# Redesigning an antibody Fv against an EthD domain-containing protein

The target is an EthD domain-containing protein from Hypocreomycetidae.

Target sequence: MGTITTTALYPRTEGKKFDIDYYIGRHLPLAEKIWGPLGMKDWSVVAFKDDKAGNKPLYRYKVVSRWTSIDAIKKATTTAEGKAVLDDAVNYTDEVPIVLVGEENWSKSVDLARD

Starting Fv, with heavy chain (HC) and light chain (LC) each numbered sequentially: VH: DVQLQESGPSLVKPSQTLSLTCSVTGDSKSIYFISWIRKFPGNRLEYMGYVSKSGSTRYNPSLKSRISITRDTSKNQYYLDLNSVTTEDTATYYCANNNLDYWGQGTLVTVSA VL: DIVLTQSPATLSVTPGNSVSLSCRASQSIINLLHWYQQKSHESPRLLIKYANELESGIPSRFSGSGSGTDFTLSINSVETEDFGMYFCQQLFKPPDTFGGGTKLEIK

Structure prediction before any mutation:
């Protein structure tokens, strides 16, 4: 069984905001302390770039986390303690993310150069 | 390491605006927002609010609409404005990073006629 | 707002003795509590993160414990440099709030 992941995609909606500095500086530390013991192994945040013509992406950010199991995600999102992380969302965004649960079954690192 | 330093007037008259500057130097890569905190006579601490690098703000409701926190990212400076001050705003004012593990030295502001 | 109540307000101790300082939250803050020391004419200094994590550079005689609503800062074998004010702070829900402080003074 491959690594279990969550992916949250935050749309870029006119008139709505995402406070990335609160997210990185306050929300993710909160999530580490609450969801870490419940099975969240790591997190990463991708800030999408403008395209070559300077057009803004459809999404501002994606956030990927790896988890010990699907059951860990369920506990994190349904228990009162785990829900505190979700409740903090009002403090950094009024966007509704698309959330996907996945399993990483195929991966490989590619060496760039030999010799 | 990062260093923070407050500057501004030490005396402000009632009904005026208290204006302070926080200058940030050193490695500020891990700073996502700058907070302002004040300590009243009698050692009570109050978290006043913050401004993020992107310009987002959050203010303590106790300060209502009297507070404004802004920044100039090109100067790496962060500003506190507190309007319509009274003698009860006499305090030592600190700026700090998002984790409150780096604090400025503090600046005493006295509000007196 | 989440209220933090620190007790006692003043604690007198002879150097070499051990002490415990209390911080109580008005609602559960899980473990999202920091402890600070502030000596006269100095800025606050972070001692303990997240209830029990000792900050780098802080002497091991300091320790923190508790979760939920009841938290304790312990100082084993108090040294003369430890006298001053101690504050707790919650980071569970904005706005952040501080306790009223405990003054640790020489007996």

All structures and outcomes here are computed predictions, not measurements.

## Step 1: HC Ser52 and LC Ile30

The mutant carrying HC p.Ser52Asn and LC p.Ile30Tyr is predicted to be strongly affinity-reducing, so the starting design remains the reference, the best design so far. HC Ser52 hydrogen-bonds to target Asp21, whereas the longer asparagine bonds to target Asp19. The LC tyrosine reaches target Ala84 and the backbone of Ala80, but gives up isoleucine's hydrophobic contact with target Ile34. Either trade could be costly.

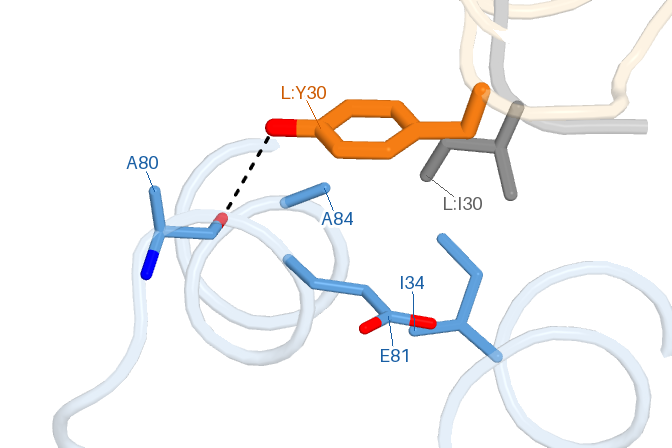
LC p.Ile30Tyr, with the old side chain in gray, the new one in orange, and target Ile34, Ala80, Glu81 and Ala84 in blue. Only one of the repeated predictions is pictured each time, with dashes for its possible hydrogen bonds; the description keeps to bonds found in a majority of the models.

## Step 2: HC Tyr50 and Ser54

The variant with HC p.Tyr50Asp and HC p.Ser54Ala is expected to bind about as well as the reference, and is not kept. Aspartate loses the ring's contact with target Tyr22. Alanine lacks the hydroxyl that bonds to target Asp21, although the backbone hydrogen bond survives. HC Arg58 may compensate, since it gains a salt bridge to target Asp19 and settles against Tyr22.

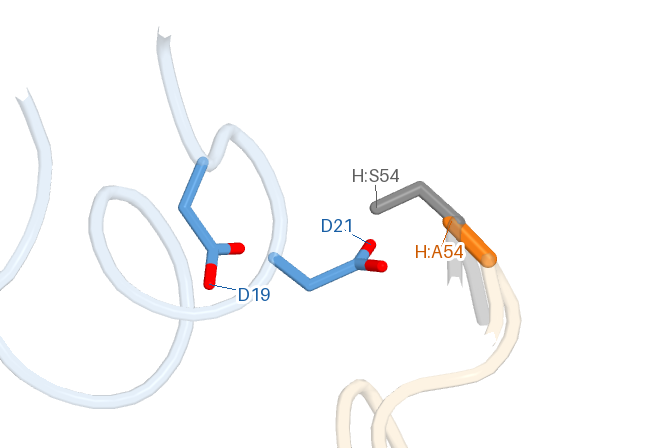
HC p.Ser54Ala beside target Asp19 and Asp21.

## Step 3: HC Tyr32 and Ser56, LC Lys93

Together, HC p.Tyr32Phe, HC p.Ser56Ala and LC p.Lys93Arg leave predicted binding about as tight as before, and the reference stands. Phenylalanine covers the same target residues as tyrosine (Asp21, Ile24 and Gly25), and alanine still meets target Asp19, suggesting that neither lost hydroxyl matters much. Arginine, like lysine, only grazes target Arg26.

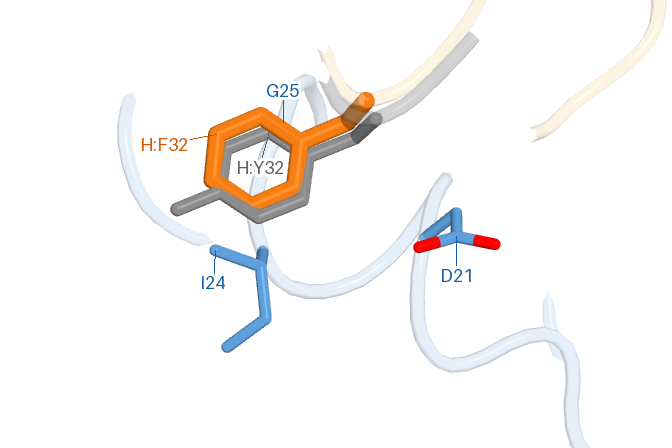
HC p.Tyr32Phe with target Asp21, Ile24 and Gly25.

## Step 4: HC Phe33 and Lys53, LC Phe92

A quick look at HC p.Phe33Glu, HC p.Lys53His and LC p.Phe92Tyr: the set seems to hurt predicted binding badly and is dropped. In the reference, HC Phe33 lies against target Tyr22 and Arg26, HC Lys53 makes a backbone hydrogen bond to target Asp21, and LC Phe92 touches target Ala84. The variant cannot be placed reliably, so its contacts are unknown. Replacing an interface ring with a charge is one plausible cause.

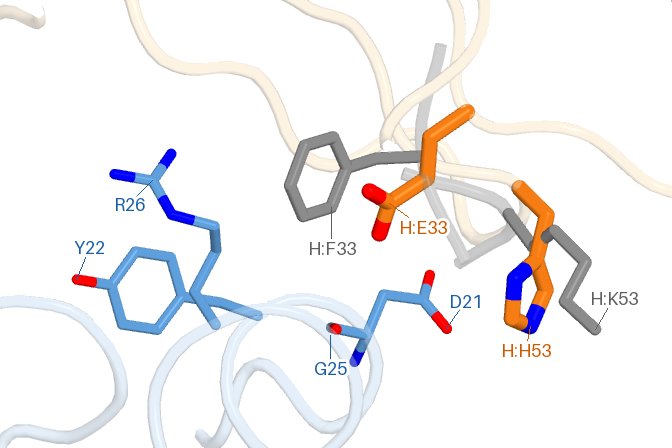
HC p.Phe33Glu and HC p.Lys53His with target Asp21, Tyr22, Gly25 and Arg26.

## Step 5: LC Asn31 and Asp96

With LC p.Asn31Leu and LC p.Asp96Trp, the Fv is modelled to bind less tightly than the reference, which stays. Leucine adds packing against target Lys33, and tryptophan against target Tyr22 and Arg26. However, the salt bridge from LC Asp96 to that arginine disappears, and LC Phe92 and Pro94 lose their contacts. Extra bulk appears to be a poor substitute for the charge pair.

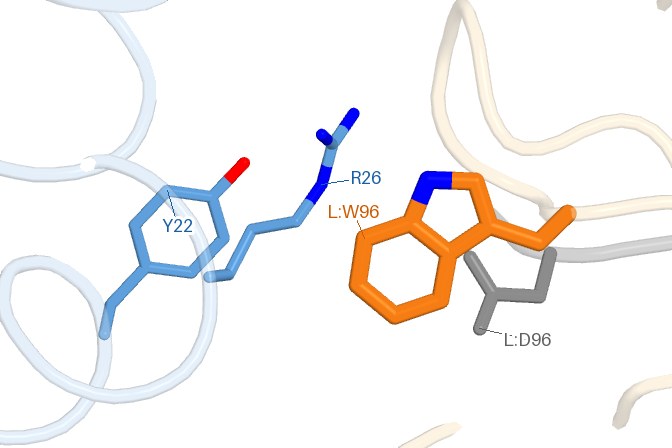
LC p.Asp96Trp beside target Tyr22 and Arg26.

## Step 6: HC Tyr50 and LC Ile30

After HC p.Tyr50His and LC p.Ile30His, the predicted grip is hardly tighter or looser, and neither swap is kept. The HC histidine only brushes target Tyr22, again suggesting that tyrosine's contact there is dispensable. The LC histidine preserves both of isoleucine's target partners, Ile34 and Glu81, unlike the tyrosine of step 1.

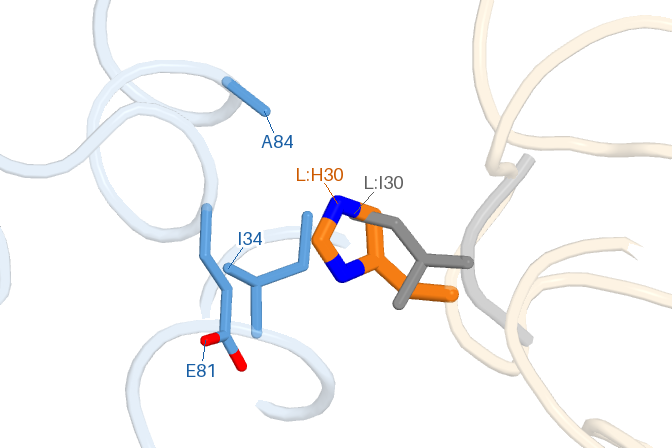
LC p.Ile30His with target Ile34, Glu81 and Ala84.

## Step 7: HC Ser52 and Ser56

The mutant combining HC p.Ser52Thr and HC p.Ser56Phe is predicted to be affinity-enhancing and becomes the reference. Both swaps sit in CDR-H2, the second HC binding loop. Threonine stays against target Asp21 but loses serine's hydrogen bond. Phenylalanine spreads along target Lys17, Phe18 and Asp19, where serine reaches only Asp19. Wider coverage of this target loop may explain the gain, though the swaps are not tested separately.

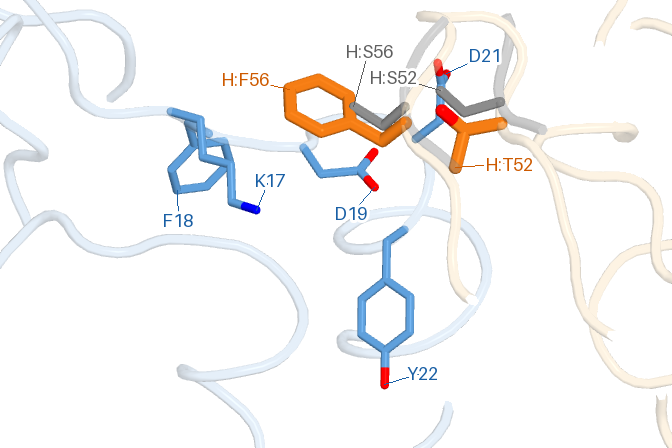
HC p.Ser52Thr and HC p.Ser56Phe with target Lys17, Phe18, Asp19 and Asp21.

## Step 8: HC Tyr32 and LC Glu53

The variant with HC p.Tyr32Leu and LC p.Glu53Asn is expected to bind far less tightly than the reference, and is discarded. Leucine retains target Ile24 but misses Asp21 and Gly25, which the flat ring also covers. Neutral asparagine cannot replace glutamate's salt bridge to target Lys33, and LC Leu32 slips off target Ile34. The losses on both chains may contribute.

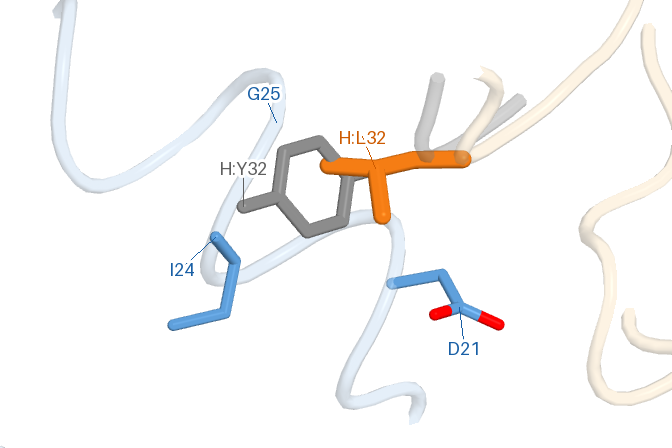
HC p.Tyr32Leu with target Asp21, Ile24 and Gly25.

## Step 9: HC Ser54, LC Leu91 and Pro94

Combining HC p.Ser54Arg, LC p.Leu91Asn and LC p.Pro94Leu leaves predicted binding tighter, and all three enter the reference. Arginine keeps the backbone hydrogen bond to target Asp21, replaces serine's side-chain bond with a salt bridge, and rests against target Ile20.

In CDR-L3, LC Leu94 lies against target Tyr22 and Arg26, where proline touches target Asn91. LC Asn91 preserves a backbone hydrogen bond to target Arg26, which needs no particular side chain. The new charge pair and packing plausibly outweigh the contact HC Phe56 loses with target Phe18.

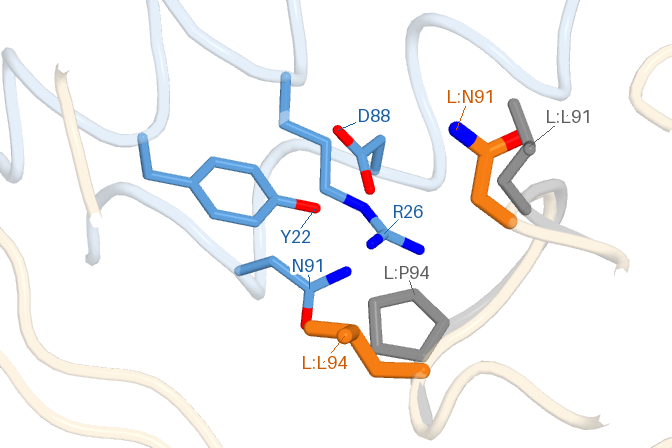
LC p.Pro94Leu and LC p.Leu91Asn with target Tyr22, Arg26, Asp88 and Asn91.

## Step 10: LC Phe92 and Asp96

In brief, LC p.Phe92Tyr with LC p.Asp96His seems to hurt predicted binding severely, so the reference holds. Tyrosine meets target Ala84 just as phenylalanine does, but histidine forfeits the salt bridge to target Arg26. LC Leu94 also loses that arginine, and HC Arg58 loses its bond to the backbone of target Asn91. As in step 5, suspicion falls on removing the aspartate, although the tyrosine is not cleared.

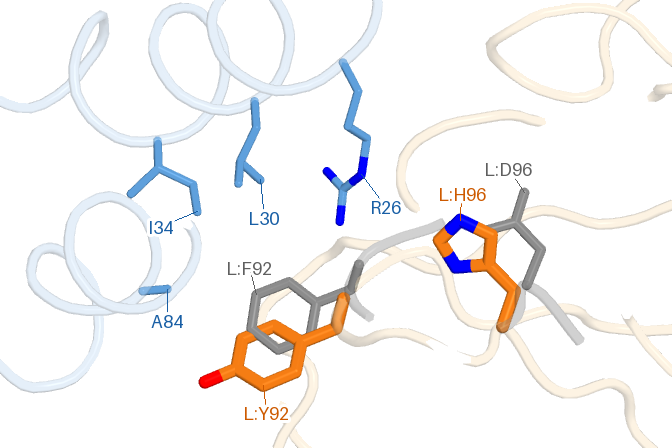
LC p.Phe92Tyr and LC p.Asp96His with target Arg26, Leu30, Ile34 and Ala84.

## Step 11: HC Arg54 and Arg58

With HC p.Arg54Asn and HC p.Arg58Thr, the Fv is modelled to bind about as tightly as the reference, which keeps both arginines. Asparagine offers target Asp21 a hydrogen bond in place of the salt bridge and no longer reaches Ile20. The short threonine loses arginine's bonds to target Asn91. The contacts do not explain why these losses cost so little.

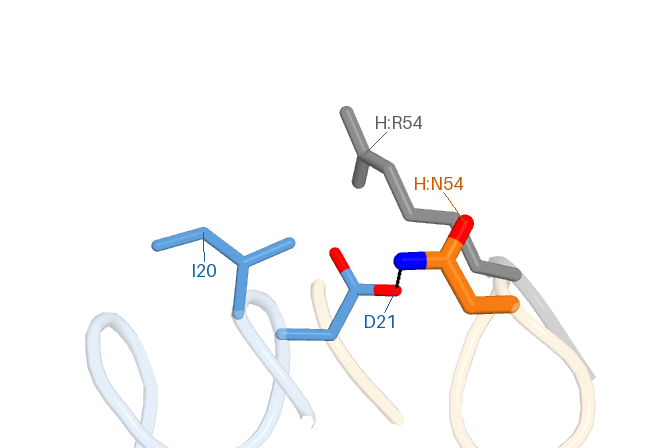
HC p.Arg54Asn beside target Ile20 and Asp21.

## Step 12: HC Asn98 and LC Phe92

After HC p.Asn98Gln and LC p.Phe92Leu, the predicted grip is tighter than before, making this the new reference. In CDR-H3, glutamine's extra carbon turns a glancing contact with target Gly25 into steady packing. Leucine trades the ring's contact with target Ala84 for light touches on Arg26, Leu30, Ile34 and Ala84. HC Phe33 also shifts from target Gly25 to Tyr22. Longer reach on one chain, less bulk on the other, or both may improve the fit.

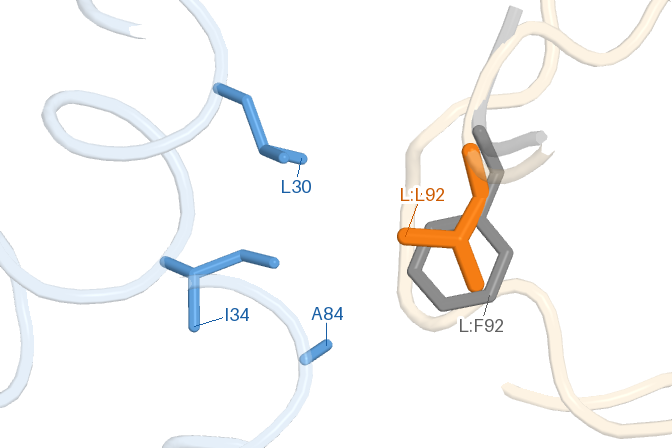
LC p.Phe92Leu with target Leu30, Ile34 and Ala84.

## Step 13: HC Thr52 and LC Lys93

The mutant carrying HC p.Thr52Ser and LC p.Lys93Glu is predicted to be affinity-reducing and is set aside. Serine regains its hydrogen bond to target Asp21, HC Lys53 gains a backbone bond to the same residue, and HC Phe56 recovers target Phe18. Glutamate, like lysine, only skims target Arg26. These contacts do not account for the decline, which might reflect the charge reversal or threonine's missing methyl group.

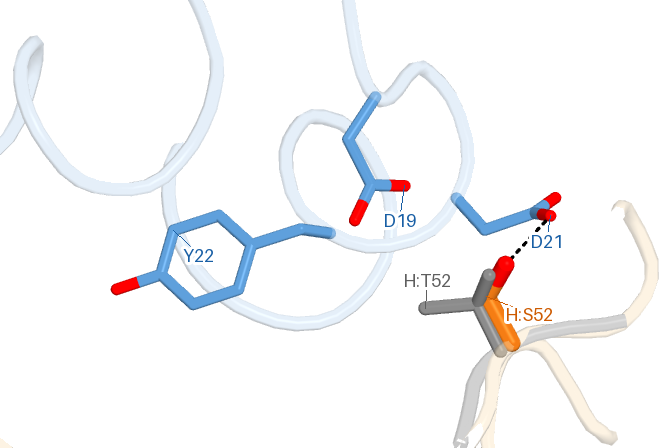
HC p.Thr52Ser with target Asp19, Asp21 and Tyr22.

## Step 14: HC Arg58 and LC Ile30

The variant with HC p.Arg58Asn and LC p.Ile30Leu is expected to bind about as well as the reference, and is not adopted. Leucine, an isomer of isoleucine, keeps the contacts with target Ile34 and Glu81. Asparagine loses the hydrogen bond to target Asn91, supporting the hint from step 11 that HC Arg58 contributes little.

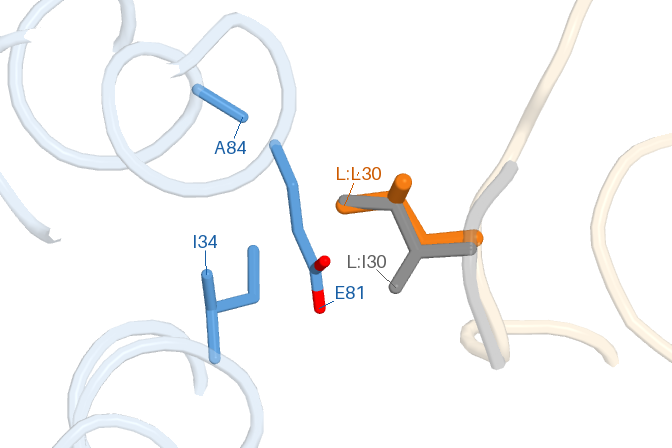
LC p.Ile30Leu with target Ile34, Glu81 and Ala84.

## Step 15: HC Phe56 and LC Leu32

Together, HC p.Phe56Tyr and LC p.Leu32Ile leave predicted binding roughly as tight, so the reference is unchanged. Tyrosine keeps a ring against target Lys17 and Asp19 and adds Phe18. Isoleucine holds target Leu30 but loses Ile34, while LC Leu92 settles against target Leu30. These small gains and losses may cancel.

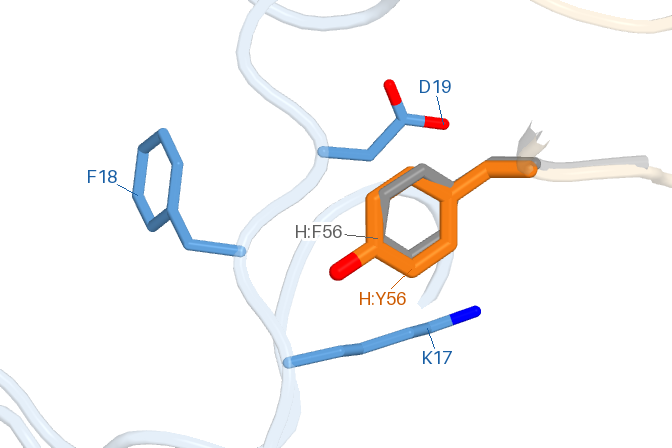
HC p.Phe56Tyr beside target Lys17, Phe18 and Asp19.

## Step 16: HC Arg58, LC Leu32 and Leu92

A quick look at HC p.Arg58Tyr, LC p.Leu32Tyr and LC p.Leu92Tyr: the trio seems to hurt predicted binding greatly and is dropped. HC Tyr58 loses target Asn91 and finds no lasting partner. LC Tyr32 keeps leucine's contacts, adding target Lys33 and a hydrogen bond to the backbone of target Leu30. LC Tyr92 exchanges several light touches for packing against target Ala84. The contacts alone do not explain so large a drop, but two bulky LC rings may crowd the target's helices.

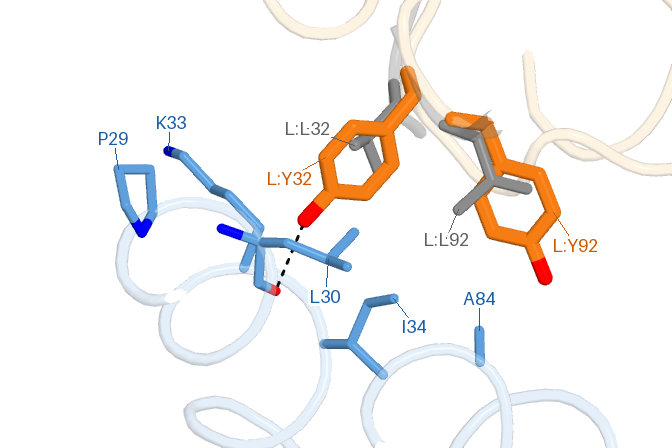
LC p.Leu32Tyr and LC p.Leu92Tyr with target Leu30, Lys33, Ile34 and Ala84.

## Step 17: HC Phe56 and LC Tyr50

With HC p.Phe56Lys and LC p.Tyr50Leu, the Fv is modelled to bind far less tightly than the reference, and neither swap survives. Lysine still meets target Asp19 but loses target Lys17, whose like charge may repel it. Leucine stays against target Lys33, though without an aromatic face for that side chain to lie across. HC Arg58 also loses its packing against target Asn91. Either missing ring could matter.

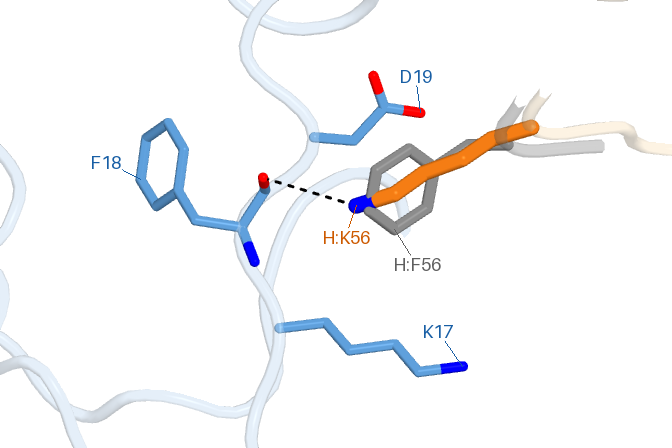
HC p.Phe56Lys with target Lys17, Phe18 and Asp19.

## Step 18: HC Phe33 and Thr52, LC Glu53

After HC p.Phe33Gly, HC p.Thr52Ile and LC p.Glu53Lys, the predicted grip is far looser, and the reference stays. No reliable arrangement of the complex emerges, so only the old contacts offer clues. Glycine removes the ring against target Tyr22 and Arg26, isoleucine puts a hydrophobic group by target Asp21, and lysine turns the attraction to target Lys33 into likely repulsion.

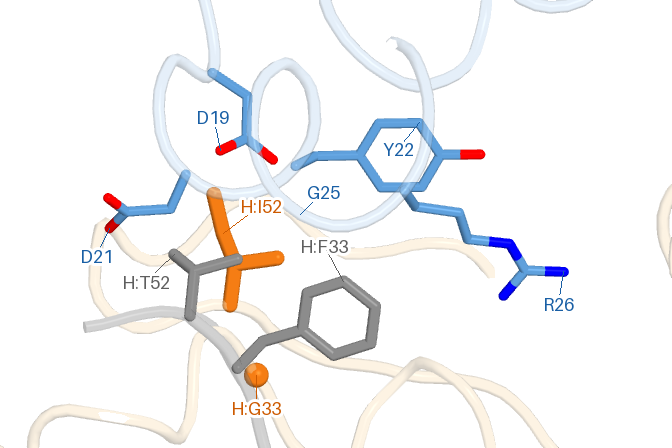
HC p.Thr52Ile and HC p.Phe33Gly with target Asp21, Tyr22, Gly25 and Arg26.

## What this target wants from a binder

The best design is the reference from step 12, predicted to bind far better than the start, with a confidently modelled interface. Its HC carries p.Ser52Thr, p.Ser54Arg, p.Ser56Phe and p.Asn98Gln, and its LC carries p.Leu91Asn, p.Phe92Leu and p.Pro94Leu.

Final sequence: VH: DVQLQESGPSLVKPSQTLSLTCSVTGDSKSIYFISWIRKFPGNRLEYMGYVTKRGFTRYNPSLKSRISITRDTSKNQYYLDLNSVTTEDTATYYCANQNLDYWGQGTLVTVSA VL: DIVLTQSPATLSVTPGNSVSLSCRASQSIINLLHWYQQKSHESPRLLIKYANELESGIPSRFSGSGSGTDFTLSINSVETEDFGMYFCQQNLKLPDTFGGGTKLEIK

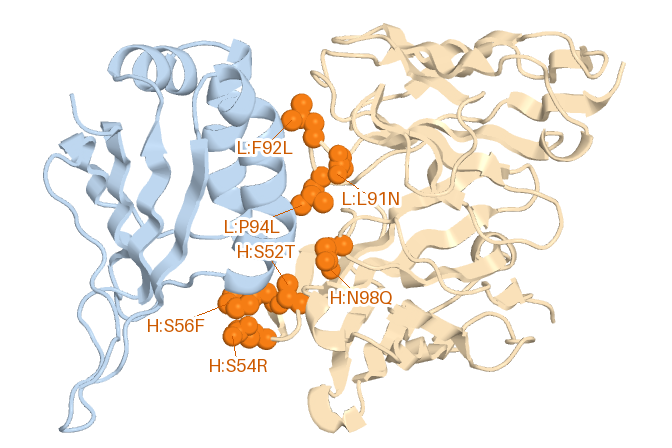
The whole final complex, with the target in pale blue, the binder in pale orange and side chains that differ from the start as orange spheres.

Because every step combines swaps, the preferences at single positions are inferences. The predictions favor a binder that matches three target charges: LC Asp96 against target Arg26, LC Glu53 against target Lys33, and backbone hydrogen bonding from HC position 54 to target Asp21, where arginine adds a salt bridge but asparagine appears tolerable.

Around these, they favor aromatic rings at HC 32 and 33 over the target helix from Asp21 to Arg26, at HC 56 along the target loop from Lys17 to Asp19, and possibly at LC 50 against target Lys33. Medium-sized aliphatic side chains suit LC 30, 32, 92 and 94, while HC Thr52 and Gln98 pack against target Asp21 and Gly25, respectively. HC 50 and 58 look more forgiving.

The predictions argue against removing either LC acid, stripping those rings, or placing tyrosine at LC 30, 32 or 92. They also caution against judging a swap by an added hydrogen bond, since variants that gain one can still fare worse.